Mutating a nanobody against ribosomal protein uL23

The target was large ribosomal subunit protein uL23 from Polaromonas sp.

Target sequence: MSAVNSKTKFDEGRLMQVLVAPIVSEKATMIADKTNAVTFKVLQDATKFEIKAAVQLMFKVDVQSVAVLNIKGKTKRFGKSVGRRDNIRKAYVTLKPGQELNLGGESA

Starting nanobody, numbered sequentially: QVQLQESGGGLVQPGGSLRLSCAASGSTYSPPMMGWYRQPPGKQREWVATITYNLNPHYADSVKGRFAISRDNAKNTVYLQMNDLKPEDTAVYYCNARDSEGESWGQGTQVTVSS

Backbone model:
């Protein structure tokens, strides 16, 4: 019953992959403290709606807004192949007041 | 990059139970997202269950009420308790982890449900 709040049908398998990795950096930590926003690396073709749905589904939180940023990757050569250093798509996911999520990271 | 090692697969009769484990090594922290996927014979890999660092479990509809995912953040280990197993649960089960370095997969453990 966890999908009761969805107004748009998303493939749940797709949503489980949209959030490629959390970003745990000094800047991301400062953003979280300041604005109640968490940062994720997401799929290049992920929409704001998919990202919002994925975060709400996976972490059972209410999302206020999603902002996305595309960071151009540089082309690199690795021996005989041209490396496709793909663009990085970041999502800044602002949670509604009183919502919080812990992305982990520092455990024994 | 984190290394994932699954265990607990095997042969079981319909209605039986198995508990899968997946230990993450080569890392000093628990991945924020861990889960299980499965690949049935001749089919594409499909999502089974995911659990976040803050212990929020999520399940595919086909396994809700029968499977339970849990994790021990101190041991960097995720578990999948599989109850009321059915022949259609037969698959190679893969552990998945996602952290700031990306996505990692285990080598898989075979689960076979057959009389």
């Amino acid at each position: 019953m966890s999908a009761v709040n969805s107004k748009t049908k998303f493939d749940e398998g797709r949503l489980m992959q949209v959030l490629v990795a959390p970003i745990v950096s000094e800047k991301a930590t400062m953003i979280a403290d300041k604005t109640n926003a968490v940062t994720f690396k997401v799929l290049q073709d992920a929409t704001k709606f998919e990202i919002k749905a994925a975060v709400q589904l996976m972490f059972k939180v209410d999302v206020q807004s999603v902002a996305v940023l595309n960071i151009k990757g540089k082309t690199k050569r690795f021996g005989k192949s041209v490396g496709r250093r793909d663009n990085i798509r970041k999502a800044y996911v602002t949670l509604k007041p009183g919502q919080e999520l812990n992305l982990g990271g520092e455990s024994a | 990059q984190v290394q994932l090692q699954e265990s607990g697969g095997g042969l079981v009769q319909p209605g039986g139970s198995l508990r899968l484990s997946c230990a993450a090594s080569g890392s000093t922290y628990s991945p924020p997202m861990m889960g299980w996927y499965r690949q049935p014979p001749g089919k594409q890999r499909e999502w089974v269950a995911t659990i976040t660092y803050n212990l929020n479990p999520h399940y595919a509809d086909s396994v809700k009420g029968r499977f339970a995912i849990s994790r021990d953040n101190a041991k960097n280990t995720v578990y999948l308790q599989m109850n009321d197993l059915k022949p259609e649960d037969t698959a190679v089960y893969y552990c998945n982890a996602r952290d700031s370095e990306g996505e990692s997969w285990g080598q898989g453990t075979q689960v076979t449900v057959s009389s």

All structures and binding outcomes here were predicted by computer, not measured.

Round 1 tried P32->Q in CDR1 and R98->F in CDR3, and predicted binding was essentially unchanged. Position 32 traded target L103 for M58 and F59. Arginine had hydrogen-bonded to the target backbone at M16 and L19, whereas phenylalanine lay against target P22, F40, F59 and L101. Nonpolar contact may have offset the lost bonds, though the whole nanobody also sat differently. Neither mutation was kept.

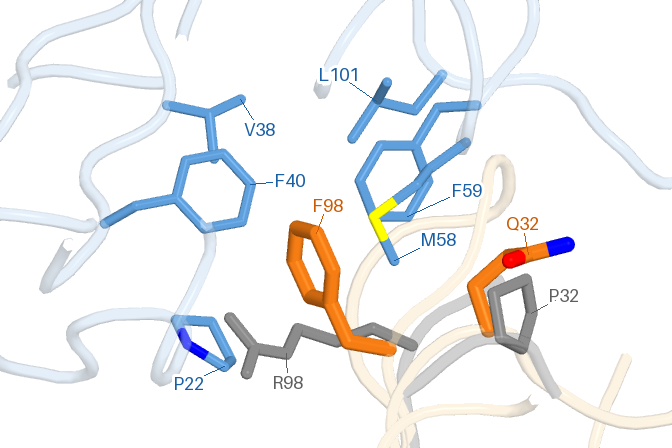
R98->F and P32->Q near target P22, F40 and F59, with the old binder laid onto the new pose (old side chains gray, new orange, target blue). These views use one predicted model apiece and draw its polar contacts as dashes; the description keeps to bonds found in a majority of the models.

Round 2 made H58->F in CDR2. Versus the start, this was predicted to be the stronger binder. Histidine had rested on target L57 alone, while phenylalanine also reached M16 and M58, and binder N56 gained a hydrogen bond to the backbone of target M58. A nonpolar ring probably suited these greasy helical residues better. This became the working design.

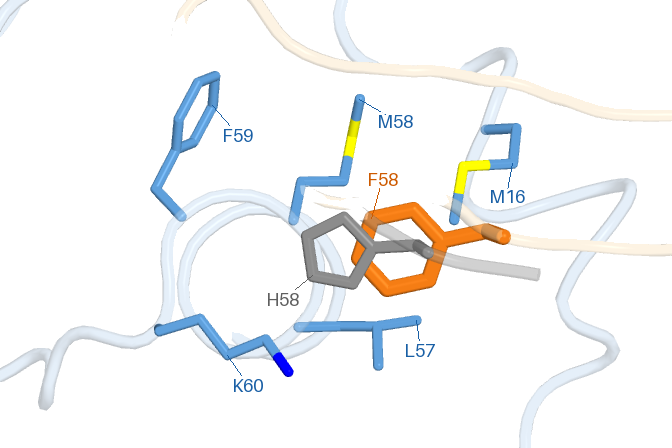
H58->F beside target M16, L57 and M58.

Round 3 built T28->I and S100->G into the working design, and modelled binding was neither stronger nor weaker. Position 28 lost its faint contact with target E106 and S107, and position 100 went from resting on target V24 to grazing P22 and V24. Both mutations were dropped.

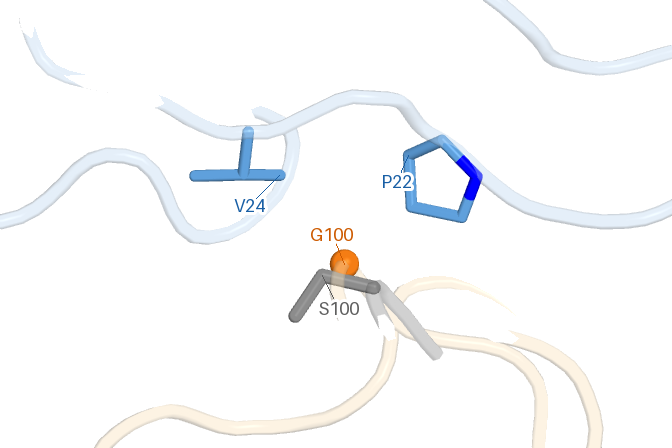
S100->G near target P22 and V24.

Round 4 introduced T52->H and N54->K in CDR2, which were predicted to compromise binding severely. Threonine had sat against target M58 and F59, with asparagine just brushing F59. The variant could not be placed reliably and was discarded. Histidine may have crowded a snug site, but the lysine could also have been responsible.

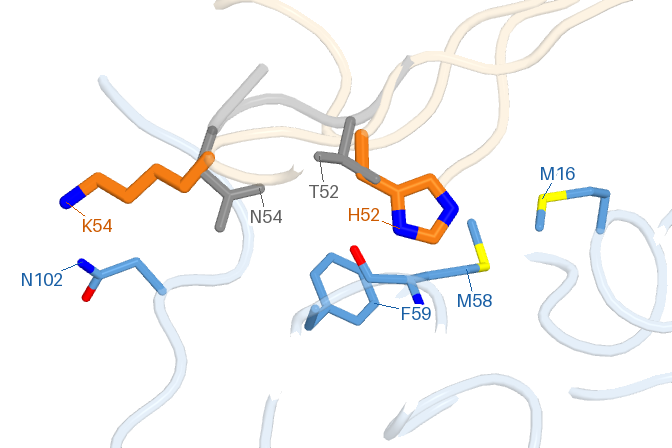
T52->H and N54->K laid onto the earlier pose, near target M58 and F59.

Round 5 paired P32->V with L55->R. Against the working design, the variant was the stronger predicted binder. Valine kept proline's contacts with target P22 and L103 and added F59, while position 55 had no stable contact before or after. Fuller hydrophobic packing was a plausible cause, though valine was not tested alone. Both were carried forward.

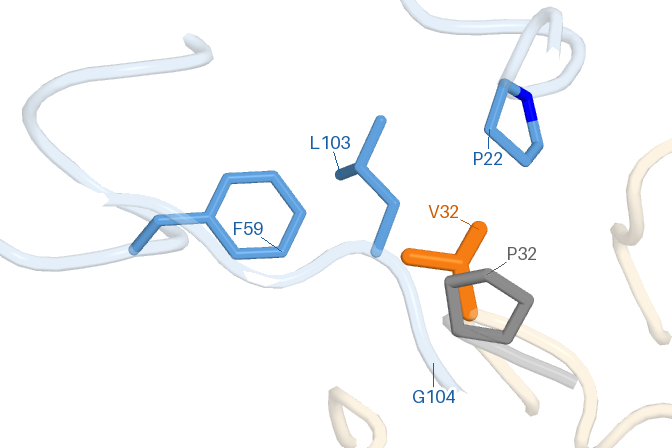
P32->V among target P22, F59 and L103.

Round 6 put V32->M and R98->W into the working design, giving a far weaker binder in the model. No trustworthy pose emerged. Tryptophan could not reproduce arginine's hydrogen bonds to the target backbone at M16 and L19, and methionine may have been too long for valine's site. Either might explain the result, and neither was kept.

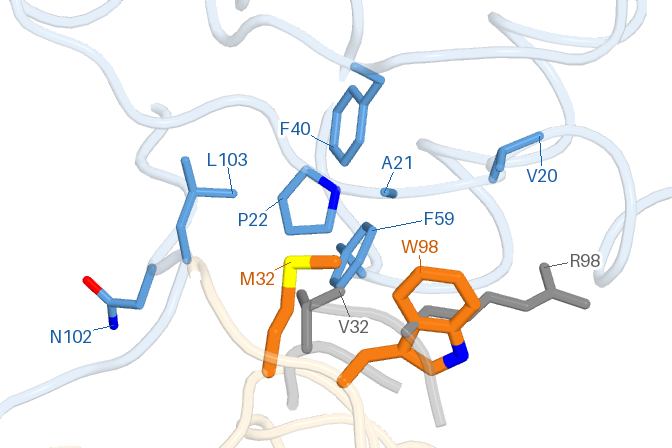
R98->W and V32->M near target V20, P22 and F59.

Round 7 tested F58->L alone, which was expected to weaken binding. Leucine still met target M16, L57 and M58, suggesting that the ring's broad, flat shape mattered beyond its greasiness. Elsewhere, binder Y29 gained contact with target G105, but binder Y37 left target Q17, binder T28 lost a backbone hydrogen bond, and binder D61 approached the similarly negative target E12. Phenylalanine stayed.

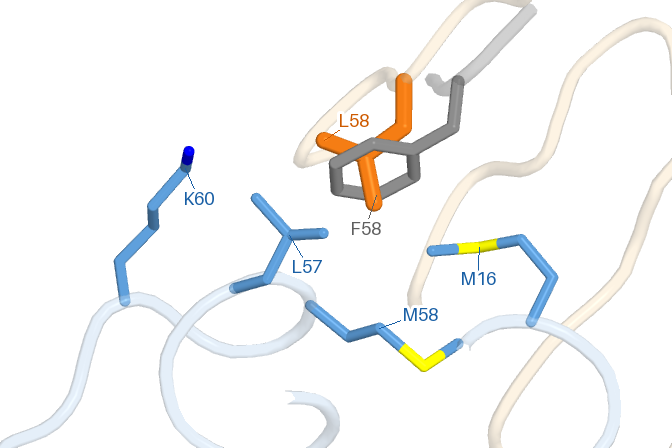
F58->L beside target M16, L57 and M58.

Round 8 combined Y53->K and F58->Y. Versus the working design, this was computed to bind more weakly. Position 53 moved its hydrogen bond from the backbone of target N102 to that of G104. Tyrosine 58 kept the ring's contacts, added target K60 and bonded to the target backbone at L57 and M58, while binder N56 and T28 lost their hydrogen bonds. The hydroxyl may have competed with N56 for target M58. The pair was rejected.

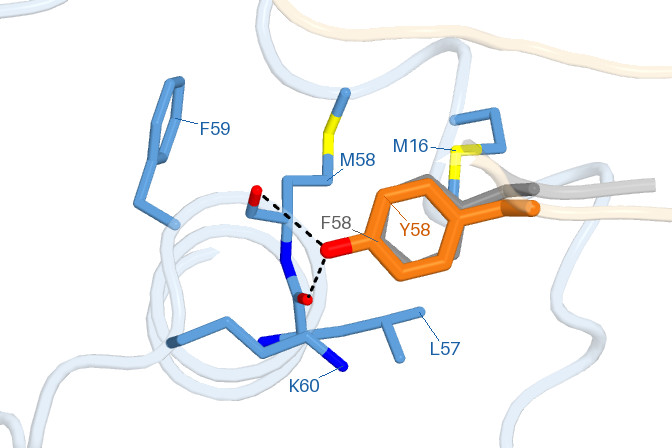
F58->Y beside target L57, M58 and K60.

Round 9 built a variant with Y29->R and F58->I, and it was the weaker predicted binder. Position 29 only skimmed the target's tail either way. Isoleucine met the same residues as phenylalanine, but binder M33 lost target L19 and binder Y37 lost target Q17. As with leucine, a branched chain seemed a poor substitute for the ring. Neither mutation survived.

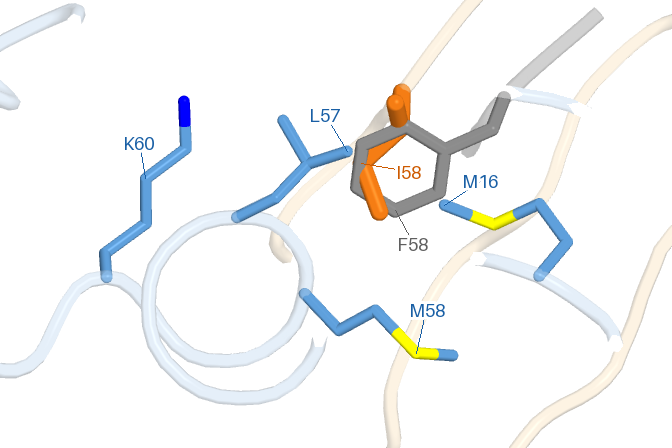
F58->I beside target M16, L57 and M58.

Round 10 made S30->K and F58->K, and predicted binding fell sharply. Serine had shared a backbone hydrogen bond with target G105, but the variant had no dependable pose to compare. Burying a charge against target M16, L57 and M58 would probably be costly, though either lysine could have contributed. Both were discarded.

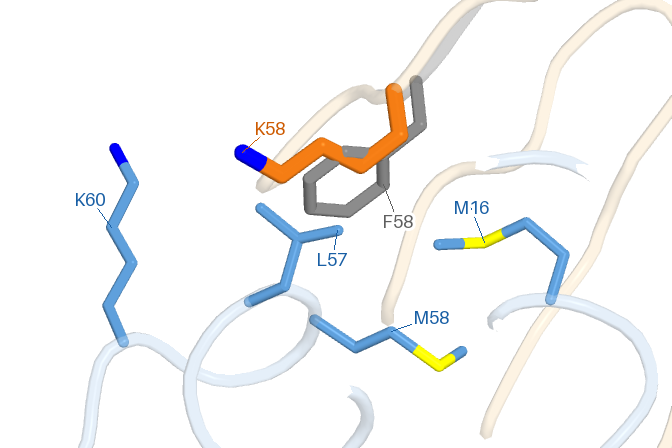
F58->K near target M16, L57 and M58.

Round 11 tried D99->S and S100->G in CDR3. Compared with the working design, the variant was expected to bind more strongly. Position 99 still grazed target A21 and P22, glycine loosened the contact with target V24, and binder T28 lost its backbone bond to target S107. These contacts did not explain the gain. Both mutations joined the working design.

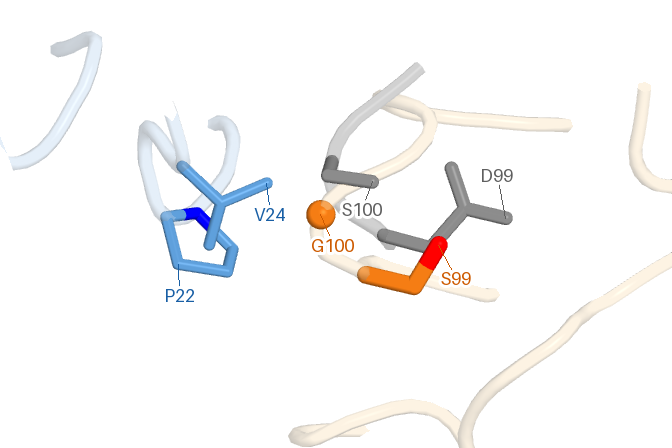
S100->G and D99->S near target P22 and V24.

Round 12 added T50->F and N54->T to that design, producing a weaker modelled binder. Phenylalanine touched only target M16, as threonine had, and position 54 lost its light contact with target N102. Binder Y53 shifted from target G104 toward F59 and N102, and binder Y37 left target Q17. The larger ring may have nudged the interface without finding new partners. The pair was dropped.

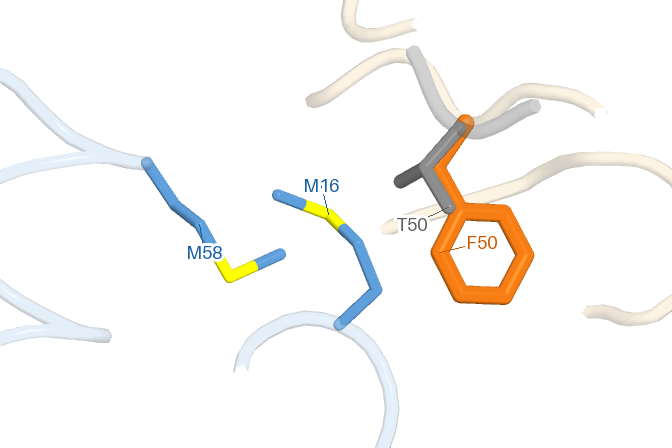
T50->F near target M16 and M58.

Round 13 tested T28->W, which left predicted binding about the same. Threonine had grazed target E106, while tryptophan bonded backbone to backbone with target S107. That bond did not use the large side chain, which apparently had little to offer here. Threonine stayed.

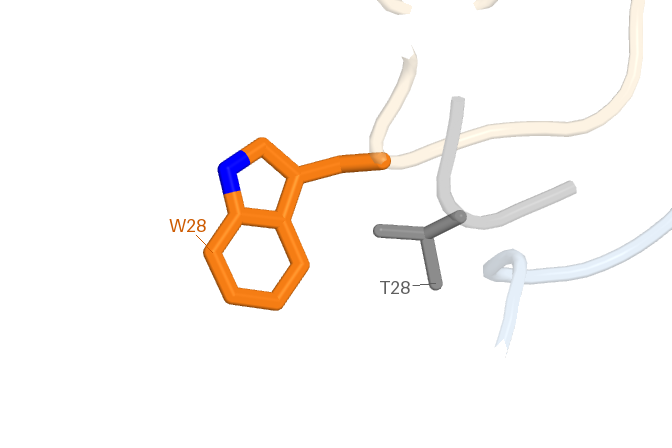
T28->W, with no target residue close enough to draw.

Round 14 paired S30->A with F58->L. Next to the working design, this was the weaker predicted binder. Serine had only brushed target G104, whereas alanine rested on it and made backbone hydrogen bonds to target G104, G105 and S107. Leucine kept the ring's partners, but again binder Y37 lost target Q17 and binder D61 neared target E12. Extra bonds to the tail apparently could not make up for the ring, and neither mutation was kept.

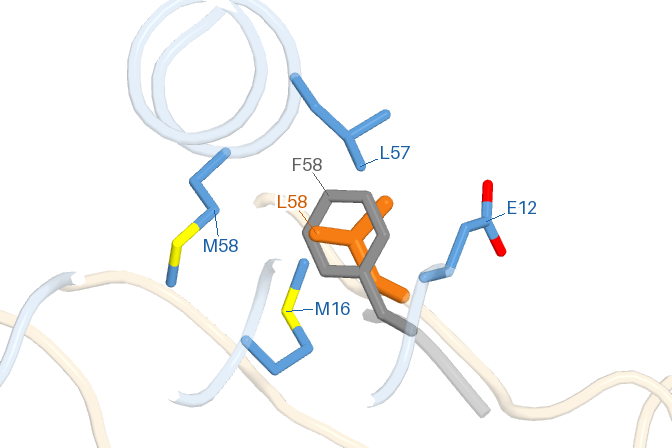
F58->L with target E12, M16, L57 and M58.

Round 15 built V32->W from the working design, and it was a far weaker binder by prediction. Tryptophan kept valine's partners and added target L19 and M58, but binder M33 lost target F59. The bulky ring probably crowded its neighbor, so touching more residues did not mean fitting better. Valine remained.

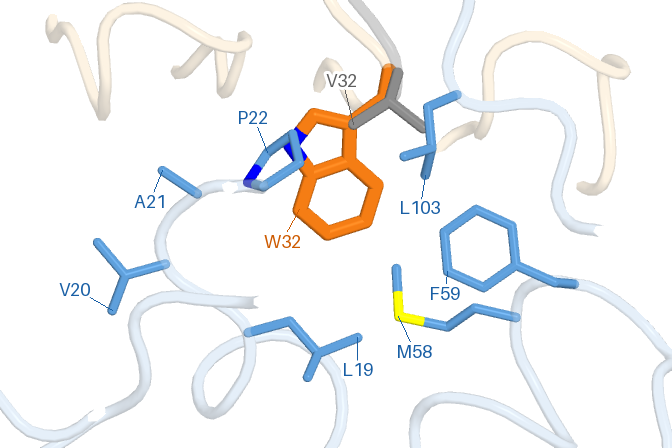
V32->W among target L19, P22, M58, F59 and L103.

Round 16 introduced M33->I and Y53->I, which were predicted to improve binding. Position 33 held target M58 and F59 but released L19. Position 53 went from lying against target N102, G104 and G105 to just grazing N102. Stiffer isoleucine might have suited position 33, but the shrinking contacts offered no clear explanation. Both entered the working design.

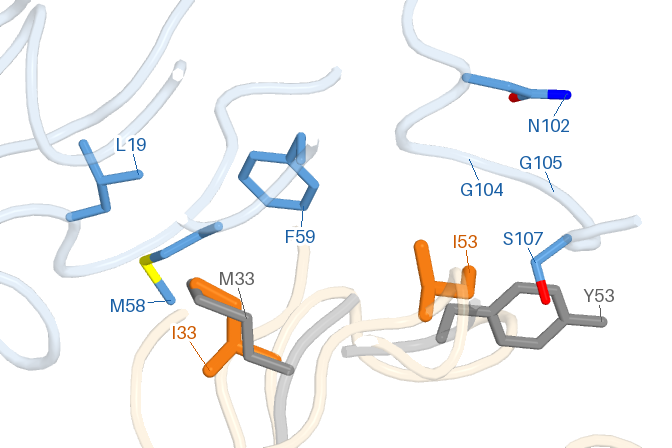
M33->I and Y53->I near target M58, F59 and N102.

Round 17 made N54->Q and P57->A. Versus the working design, the variant was modelled as an equally good binder. The longer glutamine added target M58 to glancing contacts with F59 and L101, and position 57 had no lasting contact either way. Neither was adopted.

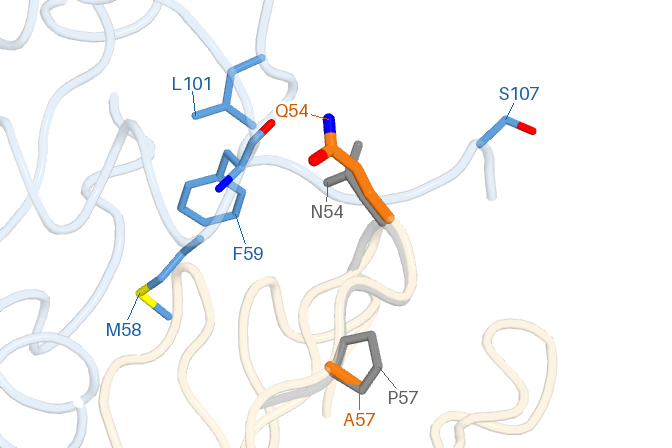
N54->Q and P57->A with target M58, F59 and L101.

Round 18 built T28->S and N54->Q into the working design, and predicted binding was neither stronger nor weaker. Serine brushed target E106 and S107 where threonine had made no stable contact, and glutamine repeated its light touches. These were probably too marginal to matter, and both were left out.

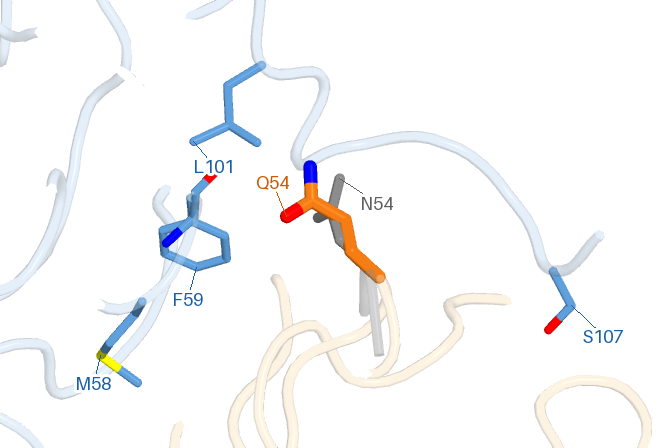
N54->Q near target M58, F59 and L101.

The best design came from round 16 and carried P32->V, M33->I, Y53->I, L55->R, H58->F, D99->S and S100->G. It was predicted to bind far better than the start, with moderate confidence in its modelled interface.

Final sequence: QVQLQESGGGLVQPGGSLRLSCAASGSTYSPVIMGWYRQPPGKQREWVATITINRNPFYADSVKGRFAISRDNAKNTVYLQMNDLKPEDTAVYYCNARSGEGESWGQGTQVTVSS

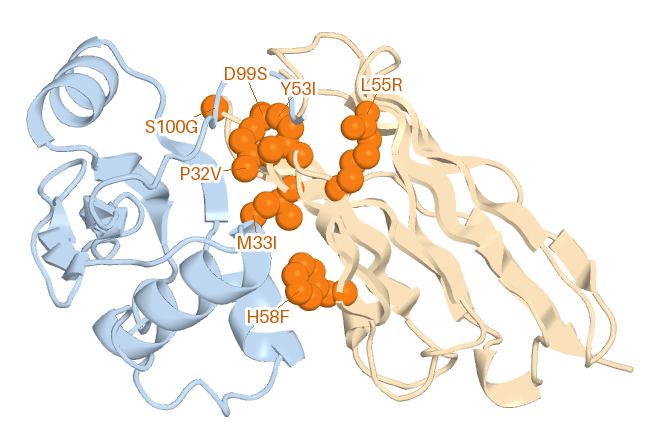
The final complex, with the target pale blue, the binder pale orange and side chains that differ from the start as orange spheres.

The predictions favored well-fitted nonpolar side chains over target M16, L57, M58 and F59. The clearest preference was phenylalanine at binder position 58. Compact V32 bridged target P22, F59 and L103, binder I33 and T52 covered target M58 and F59, and binder T50 met target M16. Framework aromatics W47 and Y37 lay along the target helix from E12 to Q17, while binder R98 and N56 supplied hydrogen bonds to the target backbone.

The predictions disfavored leucine at binder position 58 and tryptophan at 32. Paired mutations also cautioned, less directly, against isoleucine, tyrosine or lysine at 58 and bulky rings at 50 or 52. Extra contacts with the target's tail brought no evident reward, so the modelled results favored getting a close fit on the hydrophobic patch first.